Researcher: The surface this antibody Fv covers is a patch of cysteine-bearing loops and short strands beside a helix, on an archaeal DNA-directed RNA polymerase II subunit RPB9-like zinc ribbon domain-containing protein.

Target: MVTADLRYCPECGGVMVYDRNSKLYTCSSCGISMNMQQIIEYQEKLRSEKERVEREKRKKEEYLEWWLSSKK

Starting binder: VH: DVQLVESGGGLVQPGGSRKLSCAASGFALSLYSMHWVRQAPEKGLEWVAYITRTGSIIYYADTVKGRFTISRDNPKNTLFLQMTSLRSEDTAMYYCARDGGDYDGPPTGLDVWGAGTTVTVSS VL: DIQLTQSPASLAVSLGQRVTISCRASESVTIRGVSYLQWYQQKPGQPPKLLIYAGSNLHSGVPARFSGSGSGTDFSLNIHPVEEDDIAMYFCQQFFGGSSTFGGGTKLEIK

The two are predicted to dock like this:
Amino acid sequence: MVTADLRYCPECGGVMVYDRNSKLYTCSSCGISMNMQQIIEYQEKLRSEKERVEREKRKKEEYLEWWLSSKK
Amino acid sequence: DVQLVESGGGLVQPGGSRKLSCAASGFALSLYSMHWVRQAPEKGLEWVAYITRTGSIIYYADTVKGRFTISRDNPKNTLFLQMTSLRSEDTAMYYCARDGGDYDGPPTGLDVWGAGTTVTVSS
Amino acid sequence: DIQLTQSPASLAVSLGQRVTISCRASESVTIRGVSYLQWYQQKPGQPPKLLIYAGSNLHSGVPARFSGSGSGTDFSLNIHPVEEDDIAMYFCQQFFGGSSTFGGGTKLEIK
């Protein structure tokens, strides 16, 4: 069996099990059900949030480096 | 850098209440599911509660169901455990733990733990 | 709830030997090839530390002398060669079907 394209729940990371009749993915761990578009949209939301957090962290690090270098 | 810090423990009488806090730093709590796990003195680990990234799904161990409430305040990067109707068997070190699974990957277990806060239920 | 039974409850071995710790689940924790079974190390006075996730994946920063194997209901943690730093409690953990449980723990000592 080919398993290269397993999908994981964006809410909890559990394996999503697909039902061809309903066209929904259901998380085997937390039980949430989503269609493919909902999964994609959720993943994009989390990716954007992760990028925002990294950007804010980098800005704080850059400000500290500037401050320390100017204090000599 | 990545850290979880629990607080709010202490001595409490049977039937009393306590609210534990878990402050996250070095990462955004909103990106992770979270757990509470406890350990009685000289005993093993006991899972207590679970809450998903948004809080849309919550699970409790049968031993605490109806008495404990897990919640999260993602803007404040803080997880909570409200405990009521405390009993002597609730005496334990309480840990908060981060579930490390990414939004597009397999489950990765509890990869970050706090140092814990002790709750002692004694008359 | 899925019960996890660890064995042995304790053991003592010489440095350099191989240790195998067993974890048996009352129901399968594997679905579509993914196992919801983790291993943790806990030293006295410290919180647990993740060693192995999803049955056999080594967590970042964990020495390669630790390994996990198994699927379904039967899982093992292997340590080879055992070093002095490995004196600890070891716990398996599952998270499947809306609940989580830990095994009863295994205490590892050096002779």

Modeller: Every structure and outcome here is a computed prediction, with no lab measurement behind it. Numbering is sequential along each chain. Binder residues carry VH or VL, and the template is the best design so far.

Researcher: How does VH T54I/S56E/G105A with VL F95V alter the interaction?

Modeller: The predicted interaction is diminished. VH T54 and S56 hydrogen-bond to target E11 in the template, while the other two sites only graze the target. A glutamate beside E11 may be repelled, but the variant has no reliable pose and no edit is isolated.

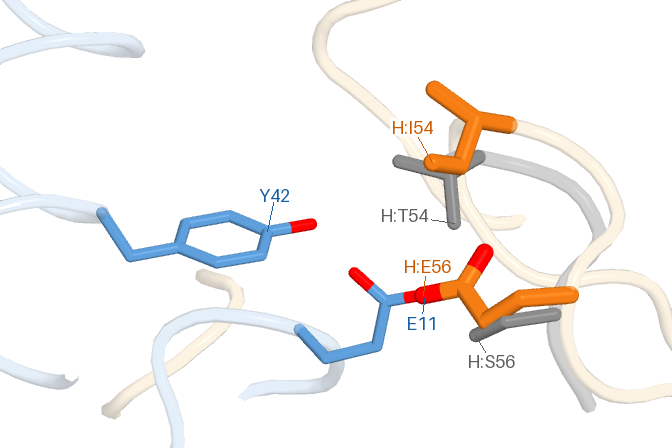
VH T54I/S56E overlaid on the template pose near target E11 and Y42, with old side chains gray, new ones orange and target residues blue. Dashes in these pictures mark polar contacts in a single prediction; the text follows the consensus of the predictions, so the two can differ.

Researcher: What is the predicted consequence of VH S30N/Y50D?

Modeller: Decline. VH S30 lightly touches target E49, and VH Y50 target C12. Those faint contacts do not explain the result, and the new pose is uncertain.

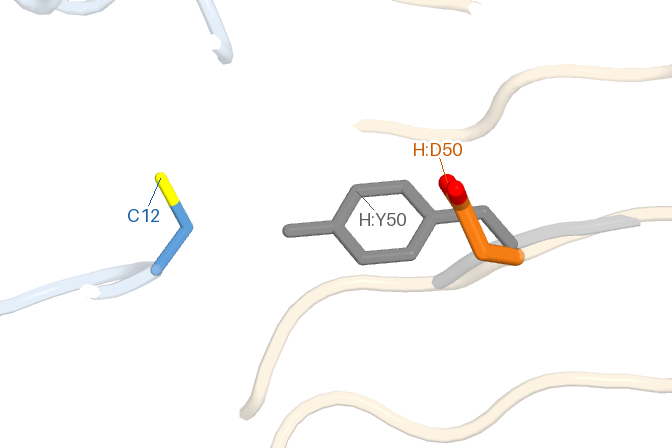
VH Y50D overlaid near target C12.

Researcher: Does VH T52N with VL G97V strengthen binding?

Modeller: No, predicted binding gets weaker. VH T52 packs against and hydrogen-bonds to target E11, and VL G97 skims target S28 and S29. Valine may crowd that loop, though the variant cannot be placed confidently and either edit could be responsible.

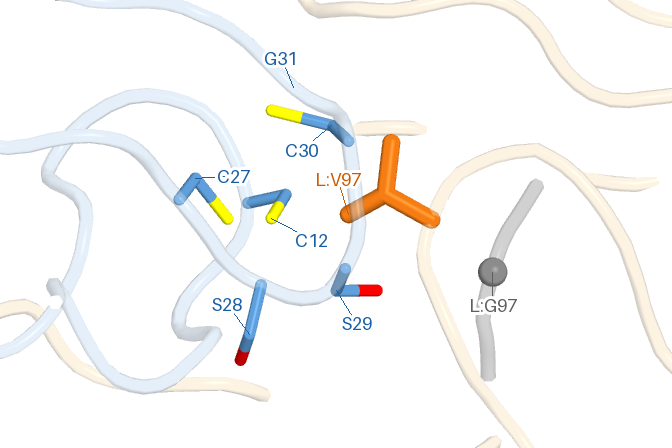
VL G97V overlaid near target C12 and C27 to G31.

Researcher: Would VH Y59F with VL G97Y bind less well than the template?

Modeller: Yes, less well by prediction, with no dependable pose. Phenylalanine lacks the hydroxyl with which VH Y59 bonds to the backbone of target C30, and tyrosine adds bulk beside target S28 and S29. Either might matter.

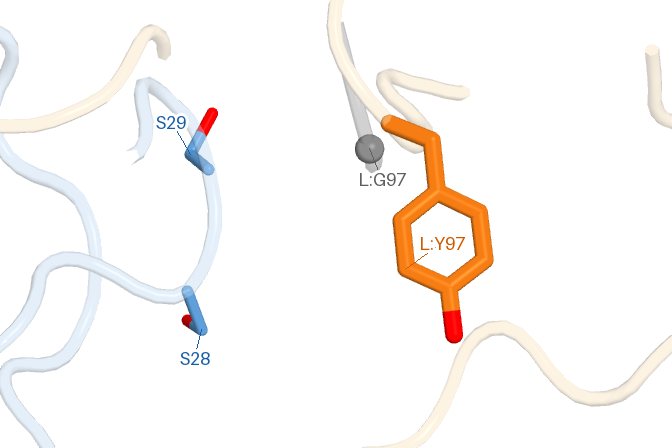
VL G97Y overlaid near target S28 and S29.

Researcher: Imagine only VL G98L differs. How would affinity compare?

Modeller: Predicted affinity is lower. This CDR-L3 glycine forms a backbone-to-backbone hydrogen bond with target S29. The new pose is unresolved, but leucine plausibly obstructs that close approach or changes the loop's shape.

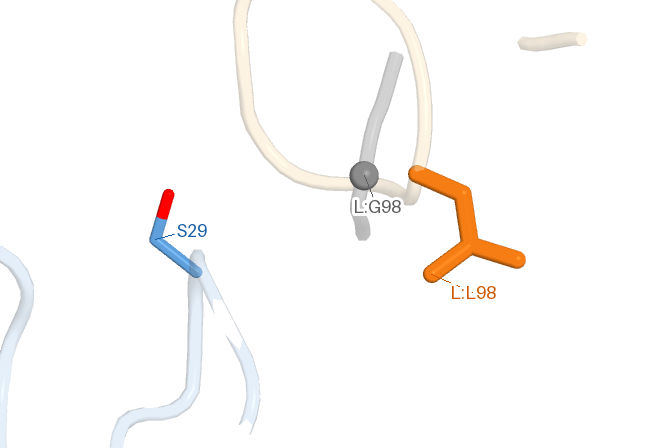
VL G98L overlaid near target S29.

Researcher: Could VH L31Y weaken the interaction?

Modeller: Yes, it is predicted to. VH L31 lies against E49 and K50 on the target helix. A long aromatic side chain may not fit there, although no trustworthy pose confirms it.

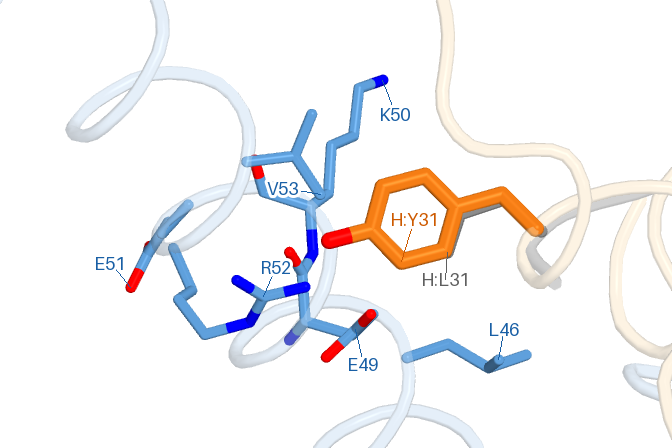
VH L31Y overlaid near target L46 and E49 to V53.

Researcher: What does VH S33M do to the interaction?

Modeller: The modelled interaction is enhanced, and this becomes the template. Serine only brushes target E11 and C12, whereas methionine packs against C12, suggesting that a flexible hydrophobic chain fills spare room. Elsewhere, contacts form with target Y42 and Y8, while CDR-L1 gives up some with target S28 and V15.

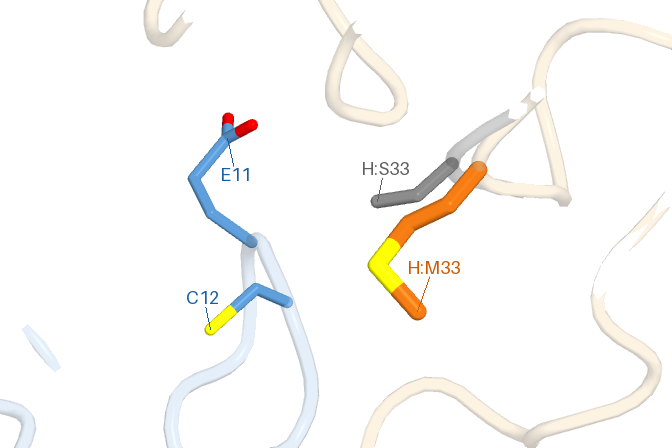
VH S33M beside target E11 and C12.

Researcher: A verdict on the prediction on VH T54D/P107N?

Modeller: Improvement. Both edits are kept. VH 54 trades a hydrogen bond to target E11 and packing against E11 and Y42 for a salt bridge with target K45. VH 107 goes from resting on target G13 to grazing that loop.

The pose shifts too. VH Y50 bonds to the backbone of target C30 and CDR-H1 gains helix contacts, while VH M33 leaves target C12 and VH T52 and R53 lose hydrogen bonds. The salt bridge is a plausible contributor, but this step cannot separate the edits.

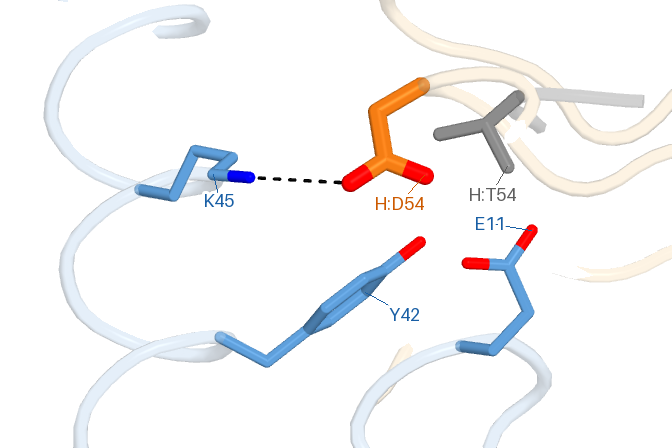
VH T54D beside target E11, Y42 and K45.

Researcher: Does VH Y59D/G101P/N107D with VL S99R tighten binding?

Modeller: No, predicted binding is far weaker, with no settled pose. VH Y59 now bonds to the backbone of target G31, which the shorter aspartate probably cannot reach. The other sites lightly touch the cysteine-bearing loops, where new charges or a rigid proline could also interfere.

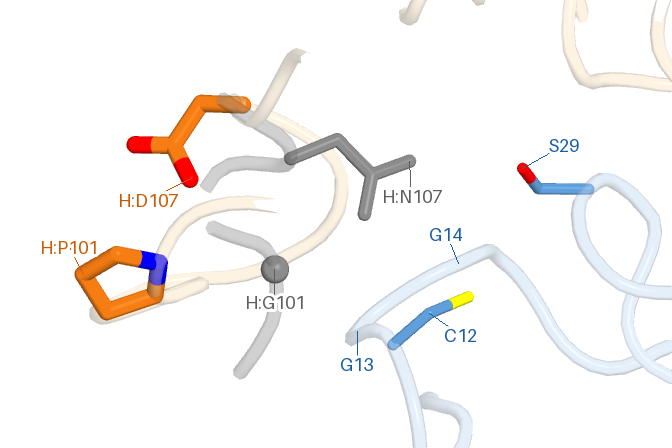
VH G101P/N107D overlaid near target C12, G13, G14 and S29.

Researcher: Would VH M33Y bind less well?

Modeller: Yes, it is expected to bind far less well. The template's methionine sits against target E11 and C30. Tyrosine yields no reliable pose; the site seems to reward more reach than serine offers without accepting a rigid ring.

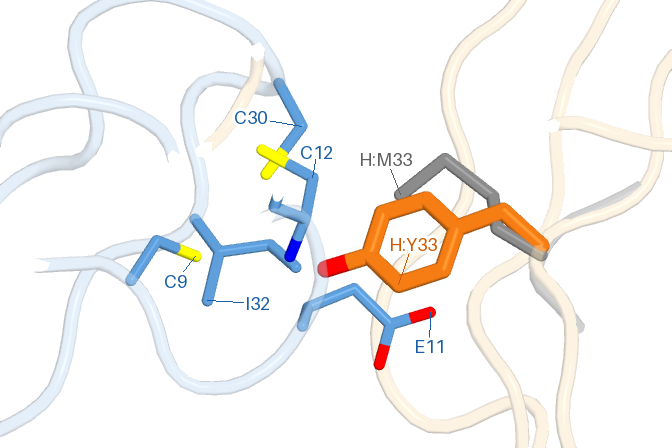
VH M33Y overlaid near target C9, E11, C12, C30 and I32.

Researcher: Suppose the only difference is VH A28E. How does affinity compare?

Modeller: Computed affinity is much lower. Alanine makes a small nonpolar contact with target V53. A larger, charged group may suit that poorly, especially near target E49, but its placement is uncertain.

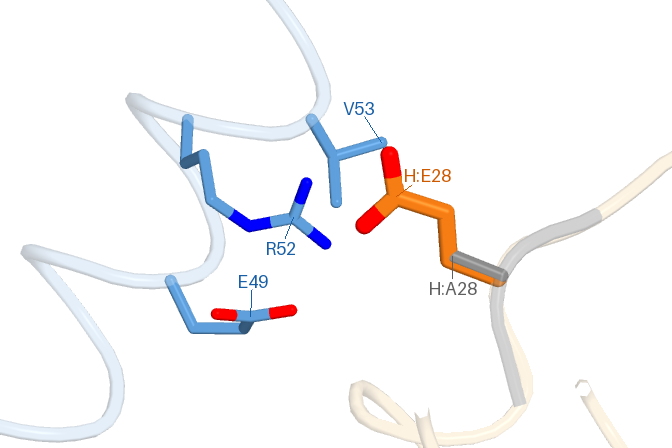
VH A28E overlaid near target E49, R52 and V53.

Researcher: Could VH T52N alone weaken the interaction?

Modeller: Yes, weakening is predicted. Threonine packs against target E11 and I32, while asparagine keeps only E11. VH Y50 also loses its hold on target C30, and VL F95 its packing on target S29, although VH M33 regains target C12. The branched threonine probably helps seat this region.

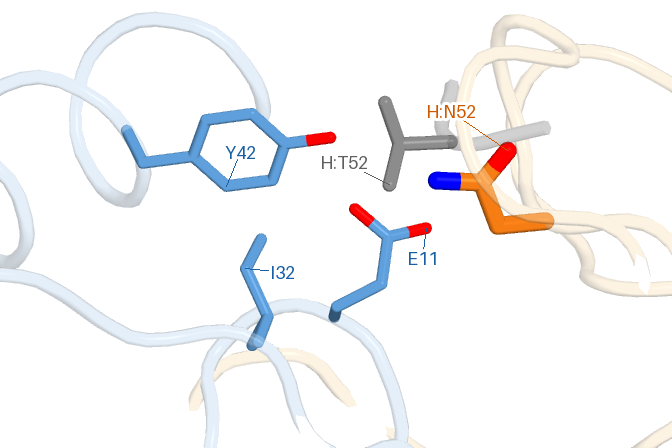
VH T52N beside target E11, I32 and Y42.

Researcher: How does VH L31I with VL R32Y change the interaction?

Modeller: It is diminished in the prediction. VH 31 keeps target E49 and K50 but swaps V53 for L46. VL 32 keeps target V15 and adds V17, yet loses its hydrogen bond to the M16 backbone. Either loss might outweigh the contacts gained here and elsewhere.

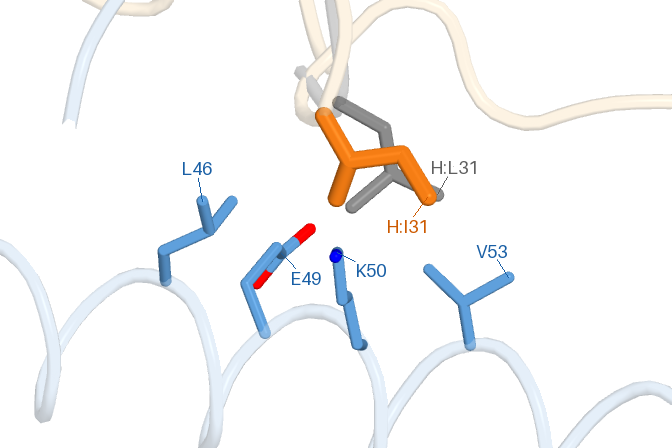
VH L31I beside target L46, E49, K50 and V53.

Researcher: What is expected of VH D99Y?

Modeller: Improvement. The template takes this edit. Aspartate has no stable target contact, whereas tyrosine packs against target C12. Covering that cysteine with a ring appears to be worth more than the salt bridge lost between VH D102 and target K50.

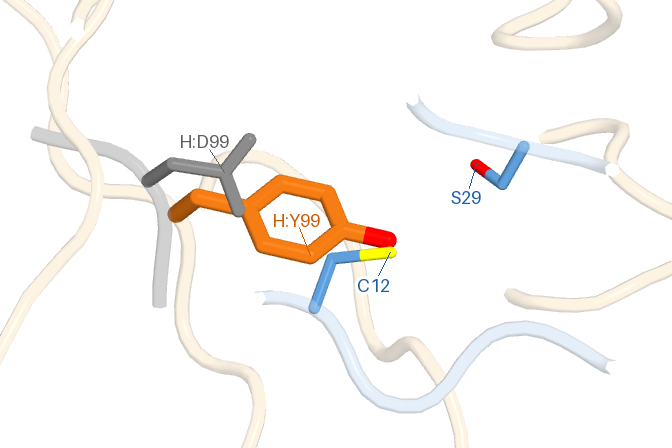
VH D99Y beside target C12 and S29.

Researcher: Does VH I57N with VL I31E/V34E/F96Y strengthen binding?

Modeller: Yes, predicted binding strengthens, and all four edits carry forward. VL E31 packs against target V17 and S28, which isoleucine only grazes, and VL Y36 gains packing on S28. VH 57, VL 34 and VL 96 keep their respective target partners, I32, V15 and S28. A closer fit around S28 may explain the gain, since glutamate can pack through its methylene groups, but no single edit earns the credit.

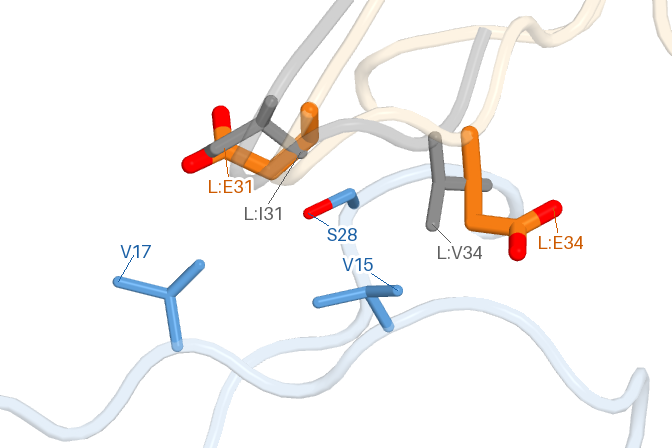
VL I31E/V34E beside target V15, V17 and S28.

Researcher: Would VH N57V with VL Y96W bind less well?

Modeller: Yes, far less well as modelled. The template residues lie against target I32 and S28 respectively. Tryptophan may be too broad where phenylalanine and tyrosine fit, but the pose is uncertain and the valine could contribute.

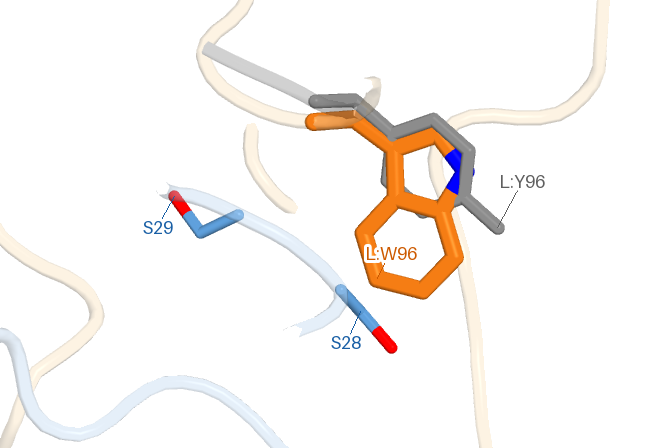
VL Y96W overlaid near target S28 and S29.

Researcher: Picture the template with just VL H59E. How would affinity compare?

Modeller: Predicted affinity is roughly unchanged, so the template stays. Neither residue at this CDR-L2 site holds a target contact. New hydrogen bonds from VH Y99 to the backbone of target C12 and from VH Y103 to target R47 bring no clear benefit.

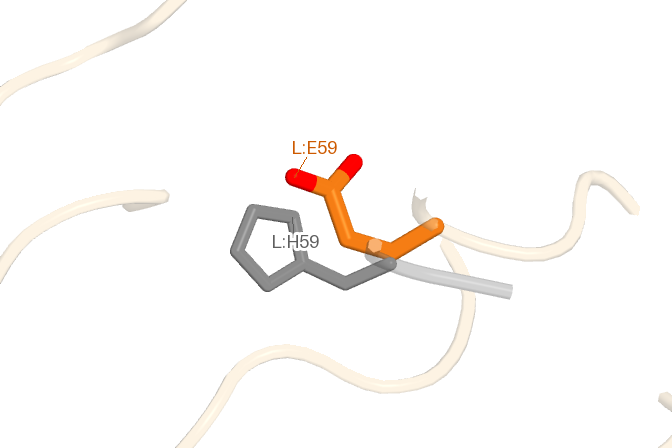
VL H59E, with no target residue close enough to draw.

Researcher: Could VH R53T/Y103F with VL E34D/Y96N weaken the interaction?

Modeller: Yes, a large weakening is predicted, with no dependable pose. VH R53 hydrogen-bonds to target E11 and packs against E11 and L46, a span threonine is unlikely to cover. The VL edits shorten side chains resting on target V15 and S28, while VH Y103 only skims target K50. The loss cannot be assigned to one edit.

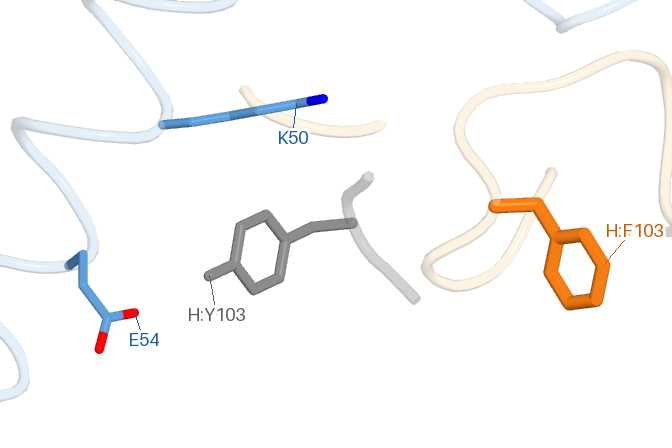
VH Y103F overlaid near target K50 and E54.

Researcher: Which design comes out best?

Modeller: The one carrying VH S33M/T54D/I57N/D99Y/P107N and VL I31E/V34E/F96Y. It is predicted to bind far better than the start, with a confidently modelled interface.

Its sequence: VH: DVQLVESGGGLVQPGGSRKLSCAASGFALSLYMMHWVRQAPEKGLEWVAYITRDGSNIYYADTVKGRFTISRDNPKNTLFLQMTSLRSEDTAMYYCARYGGDYDGPNTGLDVWGAGTTVTVSS VL: DIQLTQSPASLAVSLGQRVTISCRASESVTERGESYLQWYQQKPGQPPKLLIYAGSNLHSGVPARFSGSGSGTDFSLNIHPVEEDDIAMYFCQQFYGGSSTFGGGTKLEIK

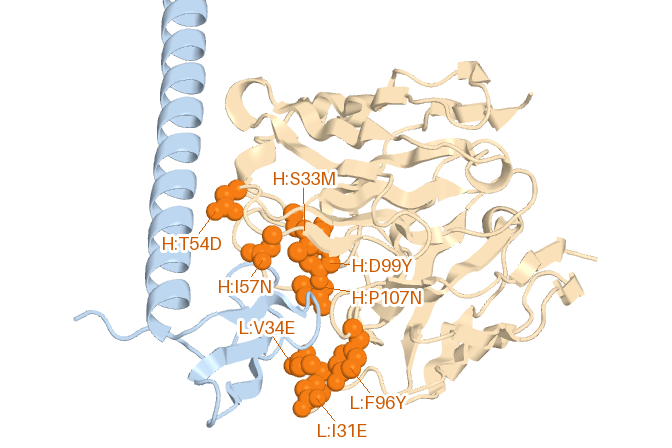
The whole final complex, with the target pale blue, the binder pale orange and side chains that differ from the start as orange spheres.

Researcher: What does this target want from a binder?

Modeller: Around target E11, C12 and C30, the predictions favor packing from a flexible methionine at VH 33, threonine at VH 52 and tyrosine at VH 99. VH Y50, R53 and Y59 add hydrogen bonds to the target backbone. Along the helix, they favor small VH A28 and aliphatic VH L31, with acidic VH D54 facing target K45.

On the light-chain side, the favored design covers target V15, V17 and S28 with VL E31, E34 and Y96, while VL R32 and Y36 bond to the target backbone. Glycines at VL 97 and 98 pair backbone to backbone with the target's S28 and S29 loop.

The predictions argue against tyrosine at VH 31 or 33, glutamate at VH 28, asparagine at VH 52 and leucine at VL 98. Less certainly, because those edits come in groups, they also discourage enlarging VL G97 or Y96 and removing the hydrogen-bonding groups of VH Y50, R53 and Y59.